Scientist: The target is a peptidoglycan-binding domain-containing protein from Streptomycetaceae.

Target sequence: VPFPGVPGNGTTGGHAPAPPPDLPPDPPPAAPTTTAAPTTKPAPPPATTPAWKRCTYYSGTALTRFGQKNSRVKEVQCILRARGYNIGPAGVDGDFGADTLTEVKKFQSAHHLTVDGEVGTQTWSELRS

Starting minibinder: GDDDDDDDDEAADRRNYIKFLIPYILKRWRKRGSRRSAREIEEIIERVGKRILKRGNYKFDDVVAELEAALD

The predicted pose of the binder on its target:
């Protein structure tokens, strides 16, 4: 490294002997194939796929309940929102608060589960049915 | 002993529980009318709620009922 550690190397600013000769003809012209996703989304998908299947925050069945803050809560919130429940203005924030609790209880009641506001194995199964 | 990060998570869950419980109880208590100020209610929720949650084995509806009884 002939010039390392020599502060004088940084004085080349101001002389343009290294004109970038406008030789970037390689990068921009031949890369139209880098736009690999332009035509894949012509229309919204049909309503046959349940929207909650787009929720991929958490795939397990661990107990999820009031006061928790984690990705399991995000999954509960995401699924409930996809099913038309009003999870509150904070949206999918991962905080199991009163809005999430209320909607979990509504879901449990509508699906004839124990209405305790806790998302256990049976509630997870129903959320994903 | 050990890596009791789970214990830390439990304490964090209890703090978050209280954090969300305060506005919930204040909203409900405003409708009932109370001799206590909002600050007194918050102090009771923090003190009594923390004690309830440390006992474990709690359900949300039971926590609310016990707190509201303490607010009388």

Colleague: All structures and changes in binding discussed here are computed, and none has been confirmed by measurement.

Scientist: The first trial makes the substitution Y17E in the binder's first helix. What happens?

Colleague: The predicted effect is strongly negative. In the starting design, Y17 rests against target F66 and G67, while the glutamate variant has no reliable placement on the target. A phenyl ring and a glycine offer a surface suited to a flat aromatic partner, and a charged carboxylate is probably a poor replacement. The starting design remains the incumbent, our best so far.

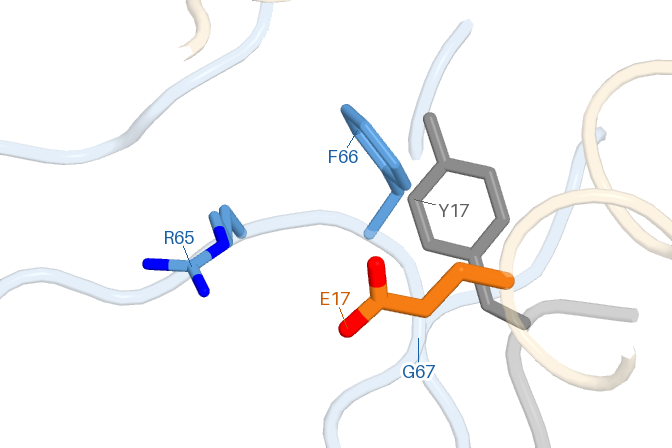
Y17E beside target R65, F66 and G67, with the old side chain gray, the new one orange and target residues blue. In every panel, a dashed line is a polar contact in that particular model; only those that persist from model to model count as bonds in the text.

Scientist: What about D13P, a turn earlier in that helix?

Colleague: It is predicted to be very damaging, so the incumbent stays. Binder D13 lies against target Q68, but with proline the binding arrangement becomes uncertain. Proline lacks the backbone NH used in helical hydrogen bonding, so it may distort the stretch that presents Y17 to the target.

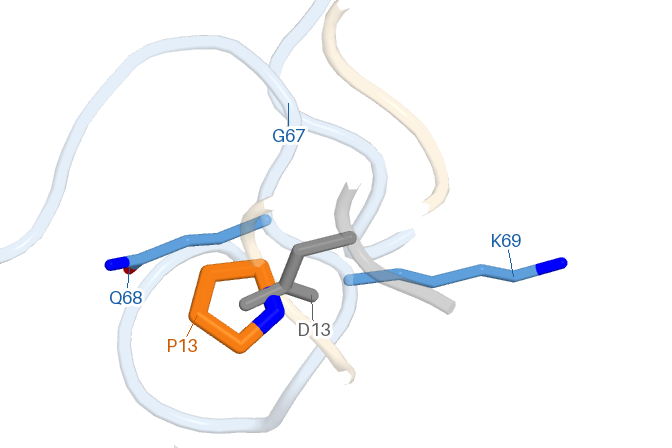
D13P with target G67, Q68 and K69.

Scientist: And K59G together with E66I in the binder?

Colleague: The predicted effect is negative, and neither is kept. K59, in a binder loop, forms salt bridges with target D116 and E118, whereas binder E66, in the third helix, has no lasting contact. The variant cannot be placed with confidence. Losing the positive charge beside an acidic patch is a plausible cause, though the substitutions aren't tested separately.

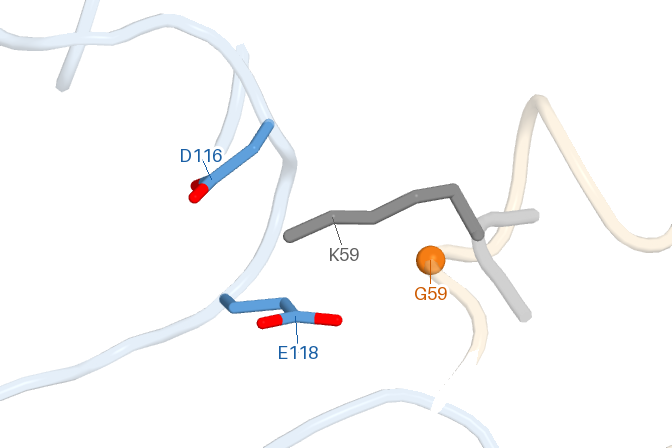
K59G with target D116 and E118.

Scientist: How does D13V fare?

Colleague: This one is predicted to be advantageous and becomes the incumbent. The contacts don't explain why: valine only grazes target G67 where aspartate leaned on Q68, and binder Y24 loses its contact with target A98. Removing a charge from a very acidic stretch of the binder might help, but that is conjecture.

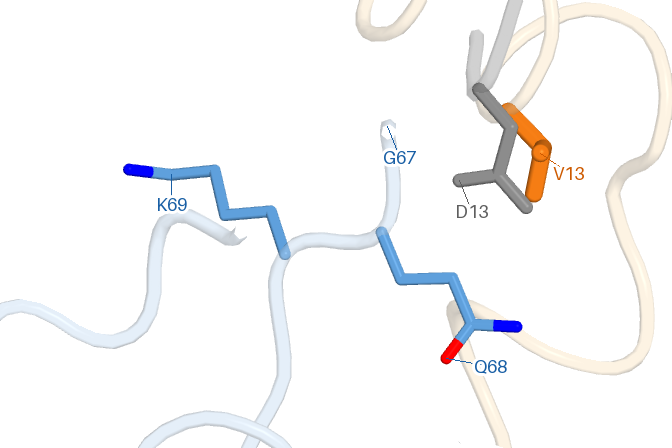
D13V with target G67, Q68 and K69.

Scientist: With V13 in place, what do Y17L and F20Q do together?

Colleague: They are predicted to be highly damaging and are dropped. L17 still meets target F66 and G67. In the same helix, F20 covers target F66, G67, D95, F96 and G97; glutamine gives up G67 and F96 but hydrogen-bonds to D95. Binder N16 also bonds to D95 and settles against G67, and binder Y24 returns to A98. These gains apparently fail to make up for the lost aromatic rings, although I can't say which ring matters more.

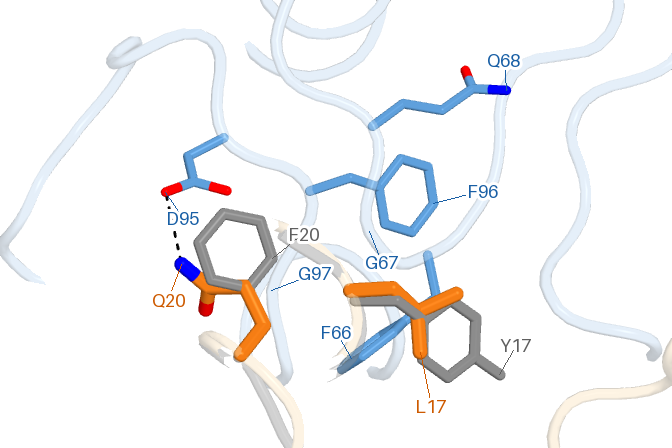
Y17L and F20Q with target F66, G67, Q68, D95, F96 and G97.

Scientist: Suppose the binder gets F20I and F60N.

Colleague: The predicted effect is sharply negative, leaving the incumbent as it is. F60, in the third helix, sits against target F66 and L101, so both binder phenylalanines touch F66. Once they are replaced, no dependable complex emerges. Branched isoleucine can't reproduce a flat face, and polar asparagine is ill suited to a hydrophobic patch, so either could be responsible.

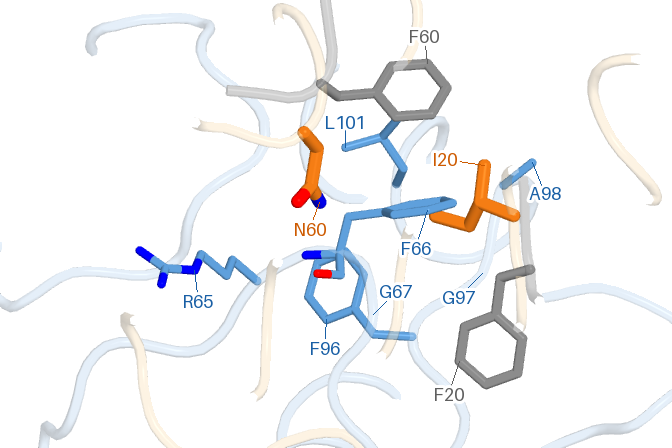
F20I and F60N, with the variant laid onto the earlier design's pose, near target F66, G67, F96, G97 and L101.

Scientist: What comes of pairing D7H with K59S?

Colleague: That pair is predicted to be damaging and is set aside. Binder position 7, in the loop before the first helix, makes no persistent contact as either residue. Serine at 59 loses the salt bridges to target D116 and E118, and the binder shifts on the target. This fits the idea that the lysine helps hold it in position.

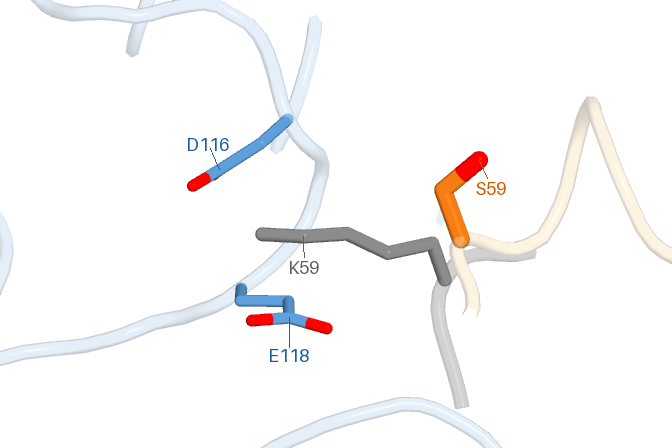
K59S with target D116 and E118.

Scientist: Does D8E, in that same early loop, change anything?

Colleague: It is predicted to be tolerated, with about the same outcome as the incumbent, which keeps D8. Aspartate has no stable contact, while the longer glutamate reaches target Q68 and K69 and hydrogen-bonds to the K69 backbone. Binder Y24 also regains A98. Perhaps pinning down a flexible loop costs about as much as the contacts provide.

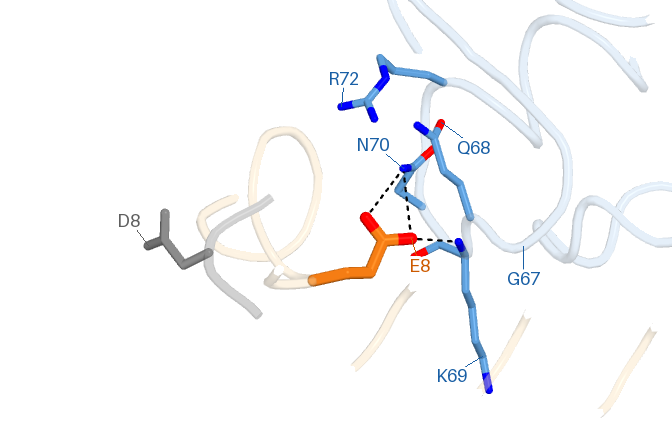
D8E, with the old binder laid onto the new pose, near target Q68, K69, N70 and R72.

Scientist: And its neighbor, D7E?

Colleague: The predicted effect is essentially neutral, so it isn't adopted either. E7 brushes target R72, which D7 doesn't steadily reach. The backbone of binder D6 hydrogen-bonds to R72, while binder V13 and N16 nestle against target Q68 and G67, respectively. Again, extra contacts around this loop bring no clear predicted benefit.

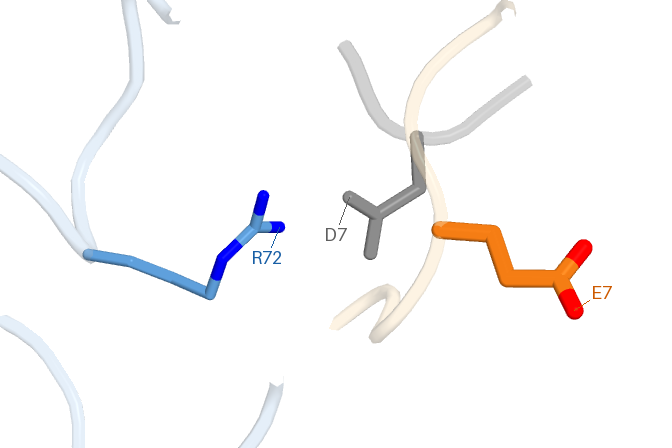
D7E with target R72.

Scientist: What does K59S do alone?

Colleague: By itself it is predicted to be severely damaging, and K59 stays. The incumbent's lysine pairs with target D116 and E118; with short, uncharged serine, the binder has no convincing position. This isolates the lysine's importance. Why the setback is milder when D7H accompanies it isn't evident from the contacts.

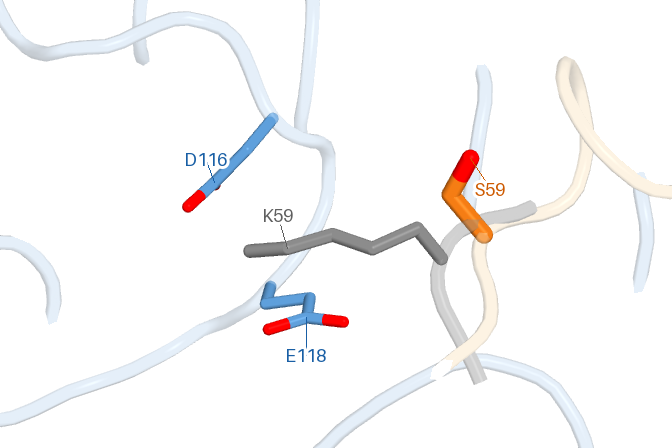
K59S with target D116 and E118.

Scientist: How about D61S in the binder's third helix?

Colleague: Here the predicted effect is strongly negative, so the aspartate is retained. D61 forms a salt bridge with target K105, and the serine variant's placement is unreliable. Serine can hydrogen-bond but cannot supply the opposite charge. I infer that charge matching matters on both sides of binder F60.

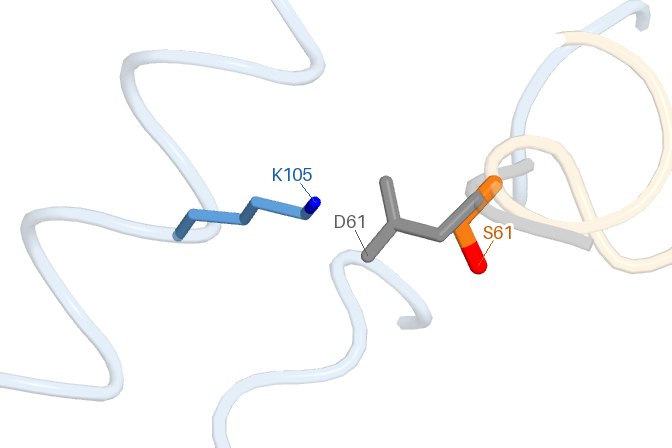
D61S, with the variant laid onto the earlier design's pose, beside target K105.

Scientist: What if D7G is combined with F60L?

Colleague: The combination is predicted to be very damaging and is discarded. Binder D7 has no regular partner, whereas F60 contacts target F66 and L101, and the variant yields no trustworthy arrangement. Leucine is hydrophobic too, so the ring's size and shape may be what counts. Still, glycine could contribute by loosening the early loop.

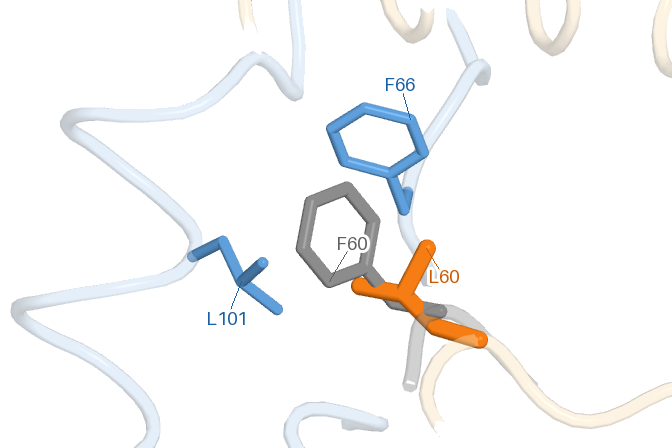
F60L with target F66 and L101.

Scientist: What is the outcome for F20H with N57I?

Colleague: The predicted effect is strongly positive, and both enter the new incumbent. Binder H20 keeps phenylalanine's contacts with target F66, D95 and G97, gives up G67 and F96, and adds a hydrogen bond to D95. Binder N16 now rests on G67 and also bonds to D95, while binder L21 leaves F66. Histidine offers a flat ring and a hydrogen-bond donor together, which seems apt for a surface that is both aromatic and acidic. Position 57, in a binder loop, has no steady target contact before or after, but isoleucine might shape that loop, so the credit can't be divided.

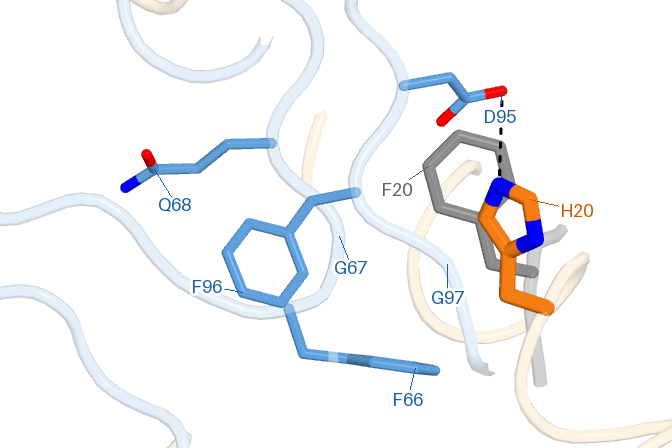
F20H with target F66, G67, Q68, D95, F96 and G97.

Scientist: On that background, what do D4V and Y17L give?

Colleague: They are predicted to be highly damaging, and the incumbent stands. Binder D4, in the early loop, only skims target R72, and valine loses that touch. L17 keeps tyrosine's partners, F66 and G67, and binder L21 returns to F66. Both trials containing Y17L fare much worse, suggesting that leucine covers this surface less well than a ring, though each includes another substitution.

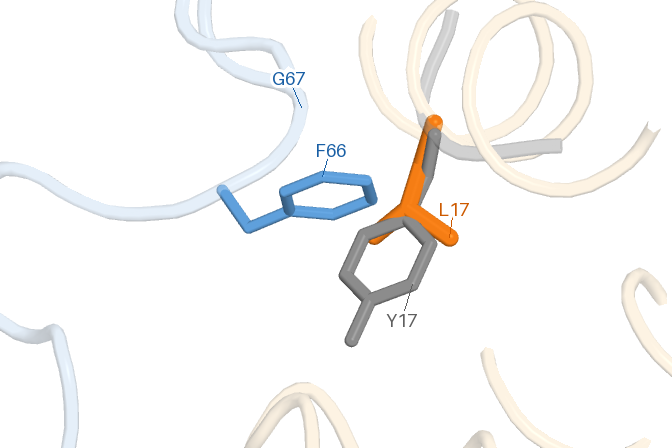
Y17L with target F66 and G67.

Scientist: And H20N by itself?

Colleague: Its predicted effect is negative, so histidine stays. Asparagine preserves the hydrogen bond to target D95 and still touches F66 and G97, but no longer packs against D95. The hydrogen bond alone therefore seems insufficient, and histidine's broader ring probably fills the site better.

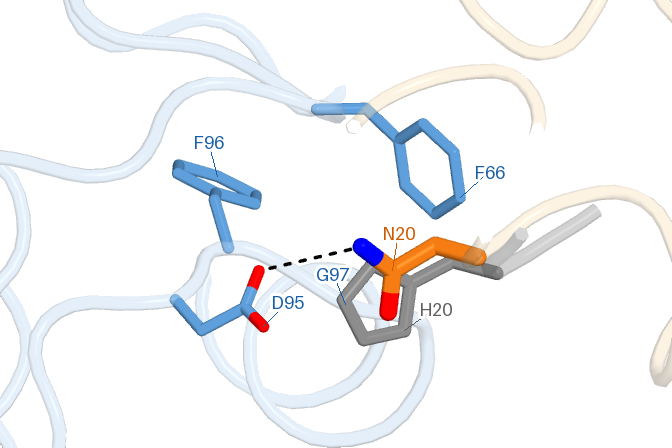
H20N with target F66, D95, F96 and G97.

Scientist: What happens with V13R and N16S, both in the first helix?

Colleague: Together they are predicted to be severely damaging, and neither is carried forward. Binder V13 only grazes target G67, but N16 lies against it and hydrogen-bonds to both its backbone and target D95. The variant has no well-defined binding position. Serine may be too short to span those partners, or arginine may be unwelcome near target K69.

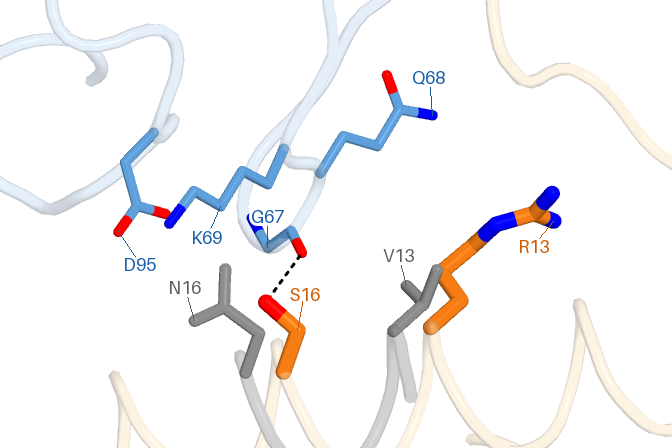
V13R and N16S with target G67, Q68, K69 and D95.

Scientist: Which design is best overall?

Colleague: The one carrying D13V, F20H and N57I. It is predicted to bind far better than the start, and its modelled interface is confident.

Final sequence: GDDDDDDDDEAAVRRNYIKHLIPYILKRWRKRGSRRSAREIEEIIERVGKRILKRGIYKFDDVVAELEAALD

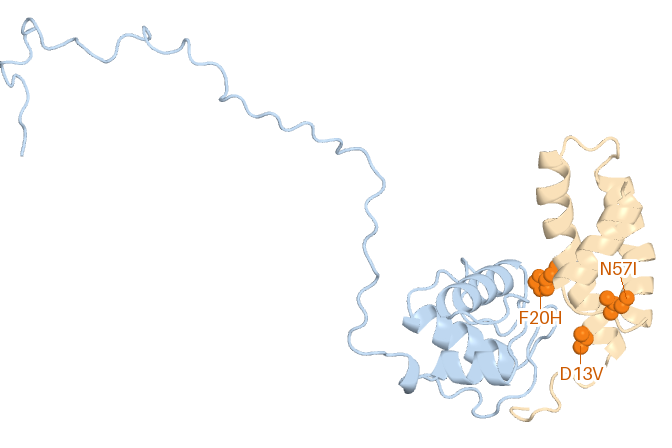
The whole final complex, with the target pale blue, the binder pale orange and side chains that differ from the start as orange spheres.

Scientist: So what does this target want from a binder?

Colleague: The predictions favor rings around target F66: tyrosine at binder position 17, which also covers G67, phenylalanine at 60, which also meets L101, and histidine at 20, which adds a hydrogen bond to D95. They also favor asparagine at 16, linking the target's G67 backbone with D95, though that position is never changed alone.

Beside F60, the preferred binder residues are lysine at 59, facing the acidic D116 and E118 patch, and aspartate at 61, paired with target K105. In the final model K59 simply lies against E118, so its salt bridges may not be constant. Binder Y58 rests on target R65, and binder K19 pairs with D95 despite nearby target K69, but neither position is tested.

The predictions argue against proline at 13, acid at 17, serine at 59 or 61, and probably aliphatic replacements for the rings. Valine at 13 and isoleucine at 57 belong to the favored design despite little or no contact, whereas lengthening the acidic side chains at 7 or 8 adds contacts without a predicted gain.